# Side-chain swaps in a nanobody against GrlR

The binder covers a surface of strand and loop residues on GrlR, a negative regulator of type III secretion, from Propionispira. All structures and binding outcomes here are computed predictions, not measurements.

Target sequence: MEKSLWSVDFHSHDLSFGSGIVAFIENTVVGGDLSFYYVGTYSEKNDELSATVTITQFSPGISVFGQLKECTVIITGKRENSKISFSGYVDQHPELEVVAYMEKLTNI

Starting nanobody: QVQLVESGGGLVQAGGSLRLSCAASGRTSGFKLGGWFRQAPGKEREFVAVVTWSGGYTDYAHSVKGRFTISRDNAKNTVYLQMNSLKPEDTAVYYCAVLRKNDYGGDEEYWGQGTQVTVSS

This is the structural model for those sequences.
């Protein structure tokens, strides 16, 4: 996957949880939003992506992750041109399903 | 503007139960999360429980799991905390919090003024 910067919009069930920025750099995915930063790895086969991303809270406040300051998201996605849709779950709370919609902003 | 008012605190014997309520008023559309936190004297505020406004997901601090239950009534814009098997170490001021999505997609966090819970041995 090309070195690039993407917007991301997170959802779980019937709620949007916010927006962030994500970069794909070689085999690494990194990013953040107002409360959390993300660091992980990804692999791509054809237009299908798989990622394991650690999400860490750096700003205190009420959060869907509750007691966890850090959690791991296991996600898979499909790329269609400049858009990616991800779905998956939080490893420590598999009942917490997540969906992310990503749109490419620029190459780096 | 959202105002949160906690009620239901008080003095209770160890092993007893209390039910806290947090009524939201004002701009009550767009709620995403409801939660309870607590602060004992000389300690930092700590997480107790969280619920999604849809009710599909809850989480609890390890110290209260199995004893406390968070719930909500969306028609009344109210978040509840049922506290069973209370222990002296549950003594604290309990704060309600709500996360709301504003009209621009950003998040707004609101806090109540707190209600005292005292558990005597």
């Amino acid at each position: 996957m090309e070195k690039s910067l993407w917007s991301v919009d997170f959802h779980s069930h019937d709620l949007s949880f916010g927006s962030g920025i994500v970069a794909f750099i070689e085999n690494t995915v990194v990013g953040g939003d107002l409360s959390f930063y993300y660091v992980g790895t990804y692999s791509e086969k054809n237009d299908e992506l798989s990622a394991t991303v650690t999400i860490t809270q750096f700003s205190p406040g009420i959060s869907v992750f509750g007691q966890l300051k850090e959690c791991t998201v296991i996600i898979t996605g499909k790329r269609e041109n400049s858009k990616i849709s991800f779905s998956g779950y939080v490893d420590q709370h598999p009942e917490l399903e997540v969906v992310a919609y990503m749109e490419k902003l620029t190459n780096i | 503007q959202v105002q949160l008012v906690e009620s239901g605190g008080g003095l209770v014997q160890a092993g007893g139960s209390l039910r806290l309520s947090c009524a939201a008023s004002g701009r009550t559309s767009g709620f995403k999360l409801g939660g309870w936190f607590r602060q004992a004297p000389g300690k930092e505020r700590e997480f107790v429980a969280v619920v999604t406004w849809s009710g599909g997901y809850t989480d609890y601090a390890h110290s209260v799991k199995g004893r406390f239950t968070i719930s909500r009534d969306n028609a009344k814009n109210t978040v509840y905390l049922q506290m069973n098997s209370l222990k002296p170490e549950d003594t604290a001021v309990y704060y309600c919090a709500v996360l709301r999505k504003n009209d621009y997609g950003g998040d707004e966090e609101y806090w109540g003024q707190g209600t005292q819970v005292t558990v005597s041995s």

Numbering is sequential along each chain, not by an antibody scheme. The covered surface spans target residues Ser12 to Ser19, Pro60 to Gln67 and His93 to Leu96. Each round is built on and compared with the reference, the best design so far. Swaps always name binder residues.

## 1. Tyr57Asp

The Tyr57Asp variant is predicted to bind less strongly than the reference. In CDR2, Tyr57 lies against the target's Val64, His93, Glu95 and Leu96 and hydrogen-bonds to His93. The variant has no reliable pose, but aspartate plausibly covers too little and brings negative charge near Glu95.

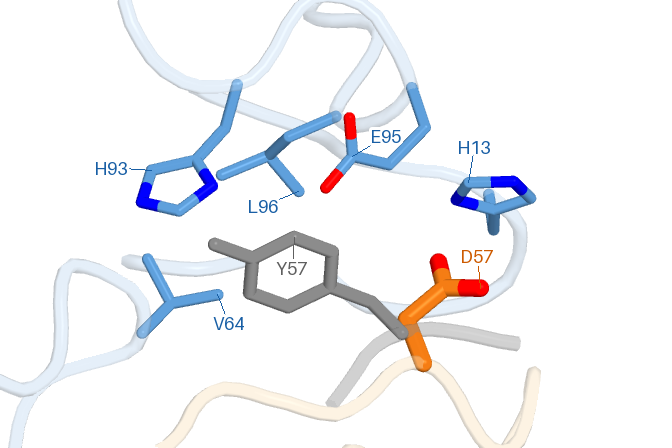
Tyr57Asp overlaid on the earlier pose near target His93, Glu95 and Leu96, with the old side chain gray, the new one orange and target residues blue. In every panel, a dashed line is a polar contact in that particular model; the text counts only contacts that most of the models share.

## 2. Leu33Ile

Taken alone, Leu33Ile is expected to loosen binding. Leu33 in CDR1 rests on the target's Ile62, Ser63 and Val64. Isoleucine is similarly hydrophobic but branches nearer the backbone, so shape may matter, although the variant's placement is uncertain.

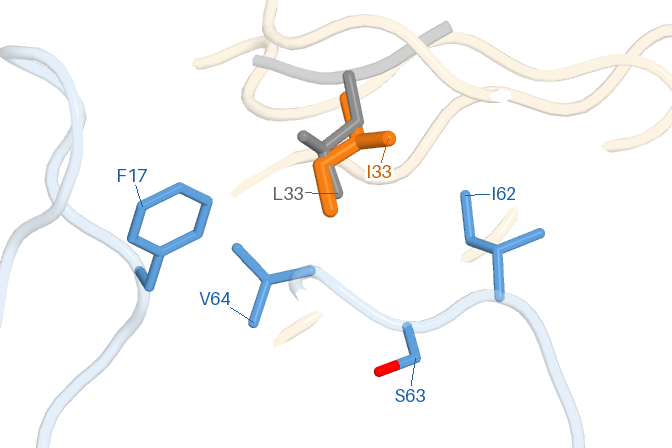
Leu33Ile beside target Ile62, Ser63 and Val64.

## 3. Tyr57Asn

For predicted binding, Tyr57Asn is harmful. No dependable pose replaces the ring's contacts around target His93 and Leu96. Asparagine is neutral, which suggests that charge alone does not explain the aspartate result.

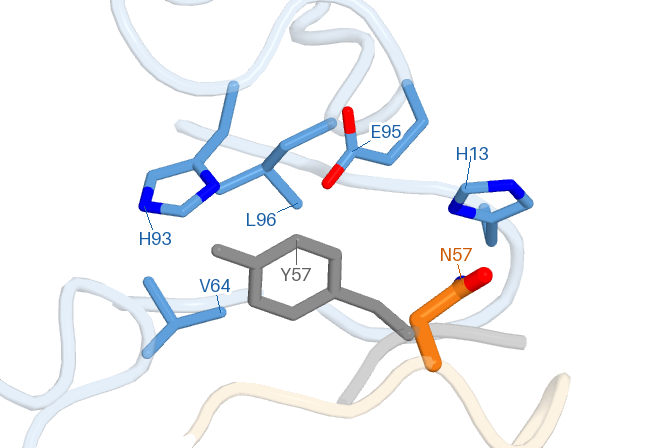
Tyr57Asn overlaid on the earlier pose near target His93, Glu95 and Leu96.

## 4. Gly35Ser and Tyr57His

With Gly35Ser and Tyr57His applied, modelled binding is reduced. Gly35 in CDR1 only grazes target Ile62, while histidine offers a smaller, more polar ring to the patch Tyr57 covers. The pose is unresolved, and either swap could be responsible.

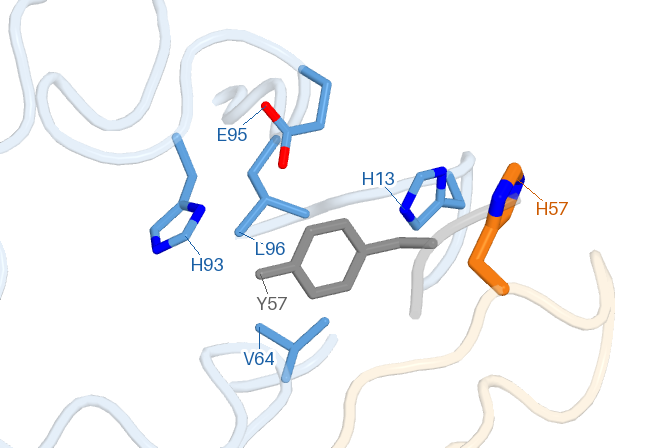
Tyr57His with target Val64, His93, Glu95 and Leu96.

## 5. Asp59Tyr

Given Asp59Tyr, the binder is predicted to bind worse. Asp59 in CDR2 skims the target's Phe65, Gly66, Gln67 and His93. These light contacts do not explain the loss, and the variant cannot be placed with confidence.

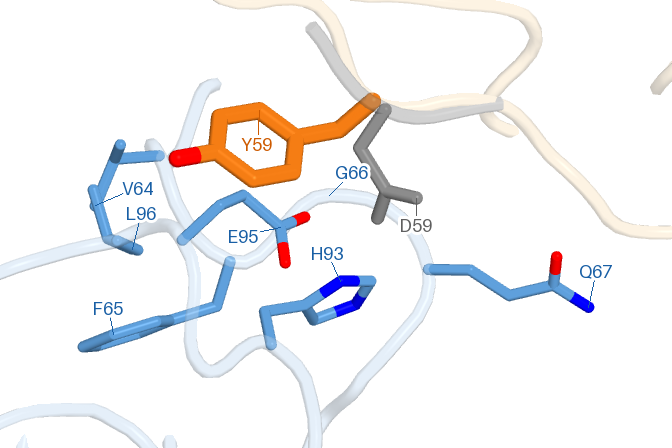
Asp59Tyr overlaid on the earlier pose near target Phe65, Gly66, Gln67 and His93.

## 6. Lys32Thr

The model indicates that Lys32Thr strengthens the interface. In CDR1, lysine's hydrogen bond to the backbone of target Ser16 gives way to threonine resting against that residue. Binder Lys101 also gains a salt bridge to target Asp9, so the benefit may be partly indirect. This variant becomes the reference.

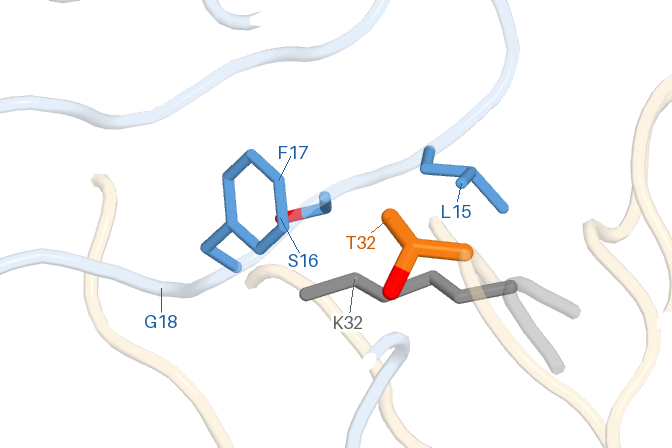
Lys32Thr beside target Leu15, Ser16, Phe17 and Gly18.

## 7. Gly106Leu

The Gly106Leu variant is predicted to bind about as strongly as the reference. Gly106 in CDR3 brushes target Ser19, and leucine finds no lasting contact, so its hydrophobic bulk apparently goes unused. Glycine stays.

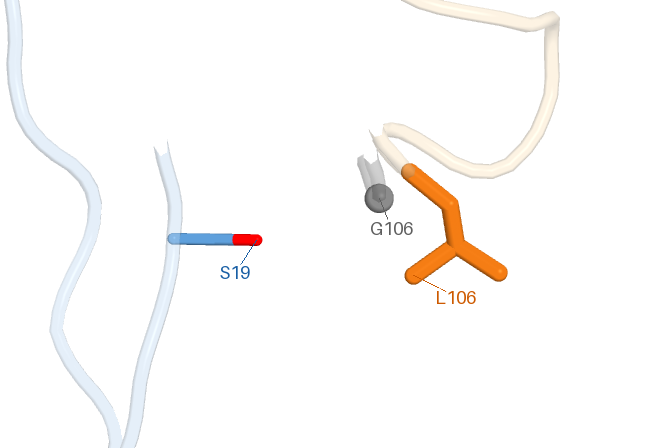
Gly106Leu near target Ser19.

## 8. Thr52Tyr and Ser54Thr

Taken together, Thr52Tyr and Ser54Thr are expected to loosen binding greatly. In the reference's CDR2, Thr52 touches target Leu15, and Ser54 contacts and hydrogen-bonds to target Asp14. Both swaps add bulk, but no credible pose shows what either does.

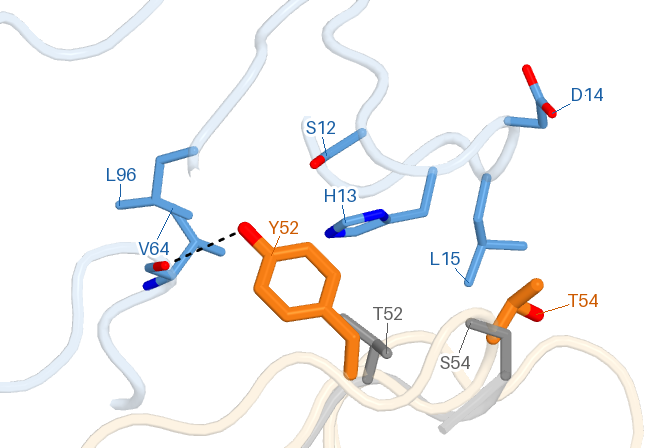
Thr52Tyr and Ser54Thr near target His13, Asp14 and Leu15.

## 9. Thr52Tyr and Asp107Leu

For predicted binding, Thr52Tyr with Asp107Leu is highly beneficial, and the variant becomes the reference. Where threonine touched target Leu15, Tyr52 also reaches His13, Phe17, Val64 and Leu96 and hydrogen-bonds to the Val64 backbone. In CDR3, Asp107's contact with target Gly18 and hydrogen bond to the Ser19 backbone give way to leucine against Phe17.

The pose shifts. Binder Ser54 gains a hydrogen bond to the target's His13 backbone, and binder Asp59 and Tyr60 bond to target Gln67. Binder Leu33 leaves target Ile62 and Ser63, and binder Val50 also leaves Ile62.

Better burial of hydrophobic surface plausibly explains the gain, though neither swap is isolated. Since round 8 also contains Tyr52, either Thr54 is damaging or the tyrosine needs Leu107.

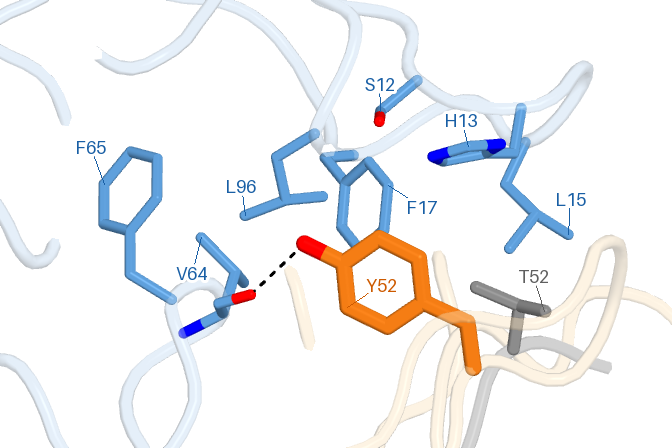
Thr52Tyr with target His13, Leu15, Phe17, Val64 and Leu96.

## 10. Leu99Ile

With Leu99Ile applied, modelled binding is sharply reduced. Leu99 in CDR3 meets target Ile62, and the isoleucine variant yields no trustworthy pose. As at position 33, hydrophobicity alone seems insufficient.

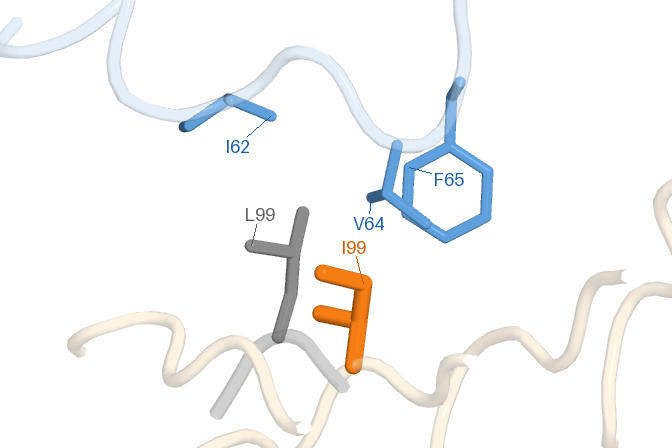
Leu99Ile near target Ile62, Val64 and Phe65.

## 11. Leu33Phe and Asp59Thr

Given Leu33Phe and Asp59Thr, the binder is predicted to bind far worse. In the reference, Leu33 contacts target Val64 and Asp59 hydrogen-bonds to the target's Gln67 backbone. Phenylalanine may crowd its site, or threonine may miss that bond; the uncertain pose settles neither possibility.

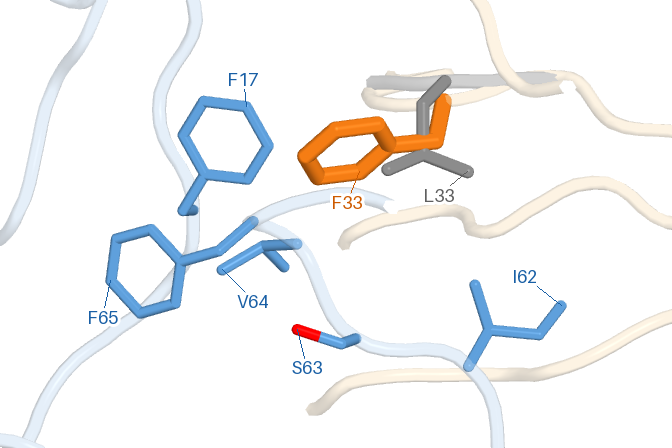
Leu33Phe overlaid on the earlier pose near target Phe17, Ile62 and Val64.

## 12. Asp59Asn

The model indicates that Asp59Asn greatly weakens the interface, leaving no well-defined pose. Asparagine is close to aspartate in size, so the carboxylate itself appears important, possibly through its hydrogen bond to the target's Gln67 backbone.

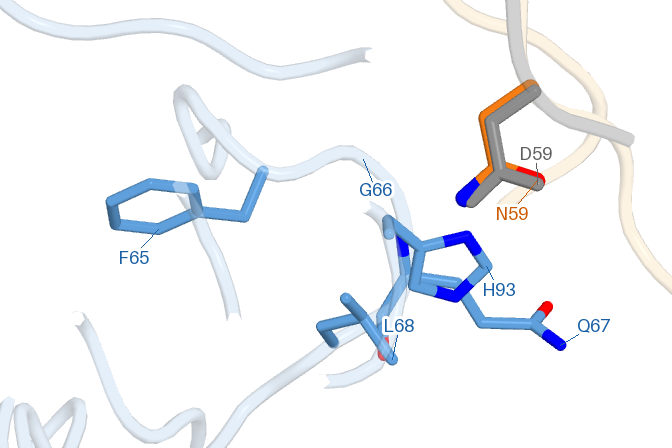
Asp59Asn beside target Gly66, Gln67 and His93.

## 13. Tyr57Trp

The Tyr57Trp variant is predicted to bind more strongly and becomes the reference. Tryptophan keeps tyrosine's contacts with target His93, Glu95 and Leu96, extends to Phe65 and Gly66, and hydrogen-bonds to Glu95. Binder Lys101 also gains a hydrogen bond to target Ser16. This patch seems to reward a broad aromatic face, consistent with the losses in variants carrying smaller residues.

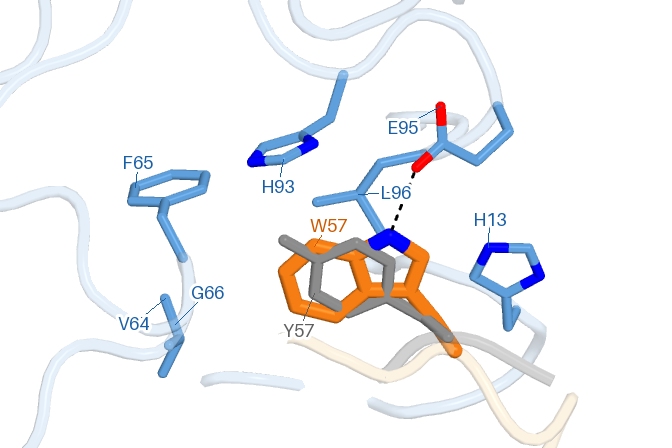
Tyr57Trp with target Phe65, Gly66, His93, Glu95 and Leu96.

## 14. Gly56Ser

Taken alone, Gly56Ser is expected to leave binding about the same. Gly56 in CDR2 has no persistent target contact, whereas serine reaches target His13. However, binder Tyr52 loses its contact with His13 and Ser54 its hydrogen bond there, so the changes may cancel. The reference stands.

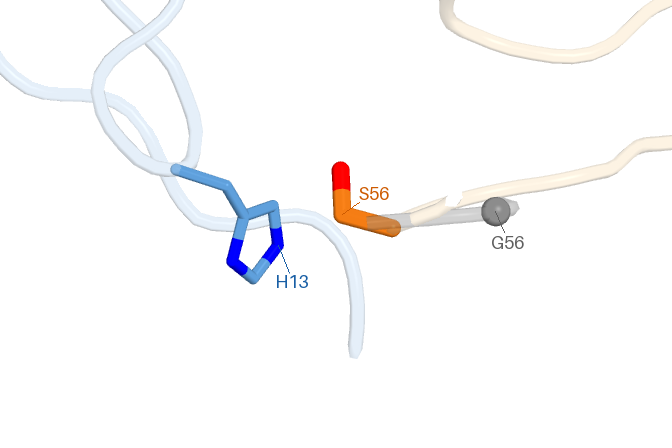
Gly56Ser beside target His13.

## 15. Leu33Ile and Tyr52Val

For predicted binding, Leu33Ile with Tyr52Val is very harmful. Ile33 keeps target Val64 and adds Ile62, but Val52 only grazes Val64, giving up tyrosine's hydrogen bond and its contacts with His13, Leu15, Phe17 and Leu96. Binder Val50 gains target Gly66, while binder Trp111 loses Ile62. The missing ring is a plausible cause, although Leu33Ile alone is also unfavorable in round 2.

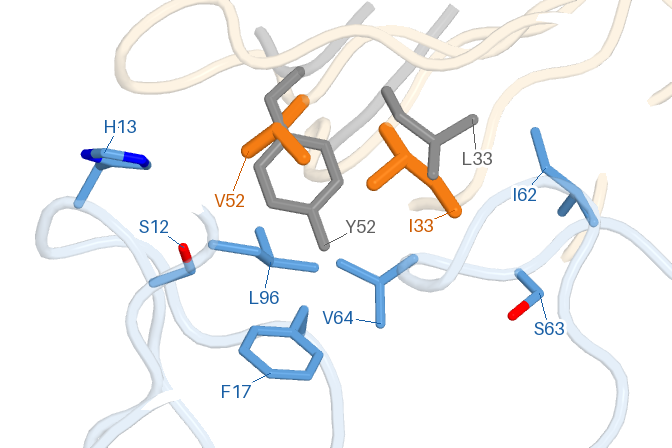
Leu33Ile and Tyr52Val near target His13, Phe17, Ile62 and Val64.

## 16. Leu107Phe and Glu109Ser

With Leu107Phe and Glu109Ser applied, modelled binding is much reduced. Position 107 trades target Phe17 for Ser16, Ser35, Phe36 and Val64. Also in CDR3, Ser109 keeps glutamate's hydrogen bond to the target's Ile62 backbone but not its packing against Gly61 and Ile62.

Binder Tyr52 exchanges target His13 and Phe17 for Asp14 and Val64, binder Thr32 also loses Phe17, and binder Leu33 regains Ile62. Uncovering Phe17 may be costly, but neither swap is isolated.

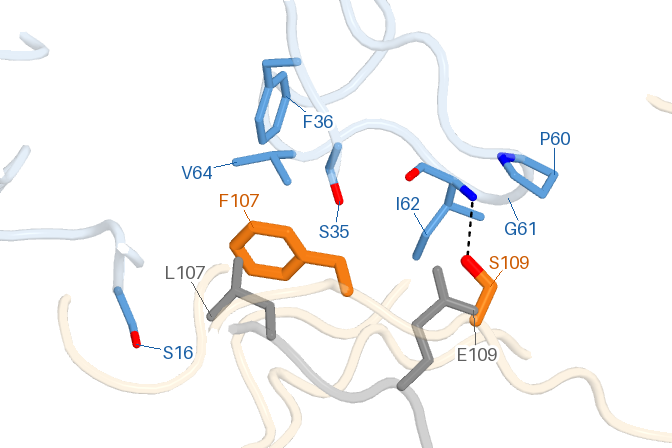
Leu107Phe and Glu109Ser near target Ser16, Phe36, Gly61 and Ile62.

## 17. Leu99Glu

Given Leu99Glu, the binder is predicted to bind far worse. No reliable pose emerges, but a carboxylate is presumably a poor substitute for leucine against the target's nonpolar Ile62.

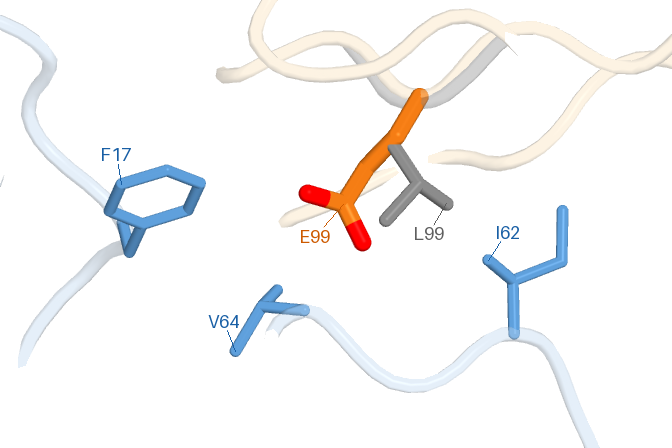
Leu99Glu overlaid on the earlier pose near target Phe17, Ile62 and Val64.

## What the target favors

The best design is the round 13 variant, carrying Lys32Thr, Thr52Tyr, Tyr57Trp and Asp107Leu. Its interface is modelled confidently, and it is predicted to bind far better than the start.

Final nanobody: QVQLVESGGGLVQAGGSLRLSCAASGRTSGFTLGGWFRQAPGKEREFVAVVYWSGGWTDYAHSVKGRFTISRDNAKNTVYLQMNSLKPEDTAVYYCAVLRKNDYGGLEEYWGQGTQVTVSS

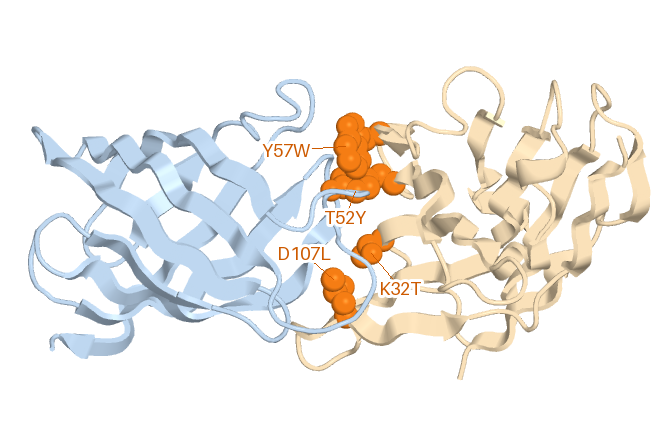
The final complex, with the target pale blue, the binder pale orange and side chains that differ from the start as orange spheres.

The predictions favor aromatic residues in CDR2: Trp57 across the target's Phe65, Gly66, His93, Glu95 and Leu96, and Tyr52 among its Leu15, Phe17 and Leu96. Binder Thr32 and Leu107 also cover Phe17, although the gains at 52 and 107 are only seen together. Leucine is favored at 33, against target Val64, and at 99, against target Ile62, which binder Phe37, Glu109 and Trp111 also contact.

Hydrogen bonds to the target backbone accompany this packing: Asp59 to Gln67, Ser54 to His13 and Glu109 to Ile62. The predictions argue against small polar residues at 57, against replacing Asp59 even with asparagine, against isoleucine at 33 or 99, and against glutamate at 99. The larger side chains tried at 56 and 106 offer no predicted gain.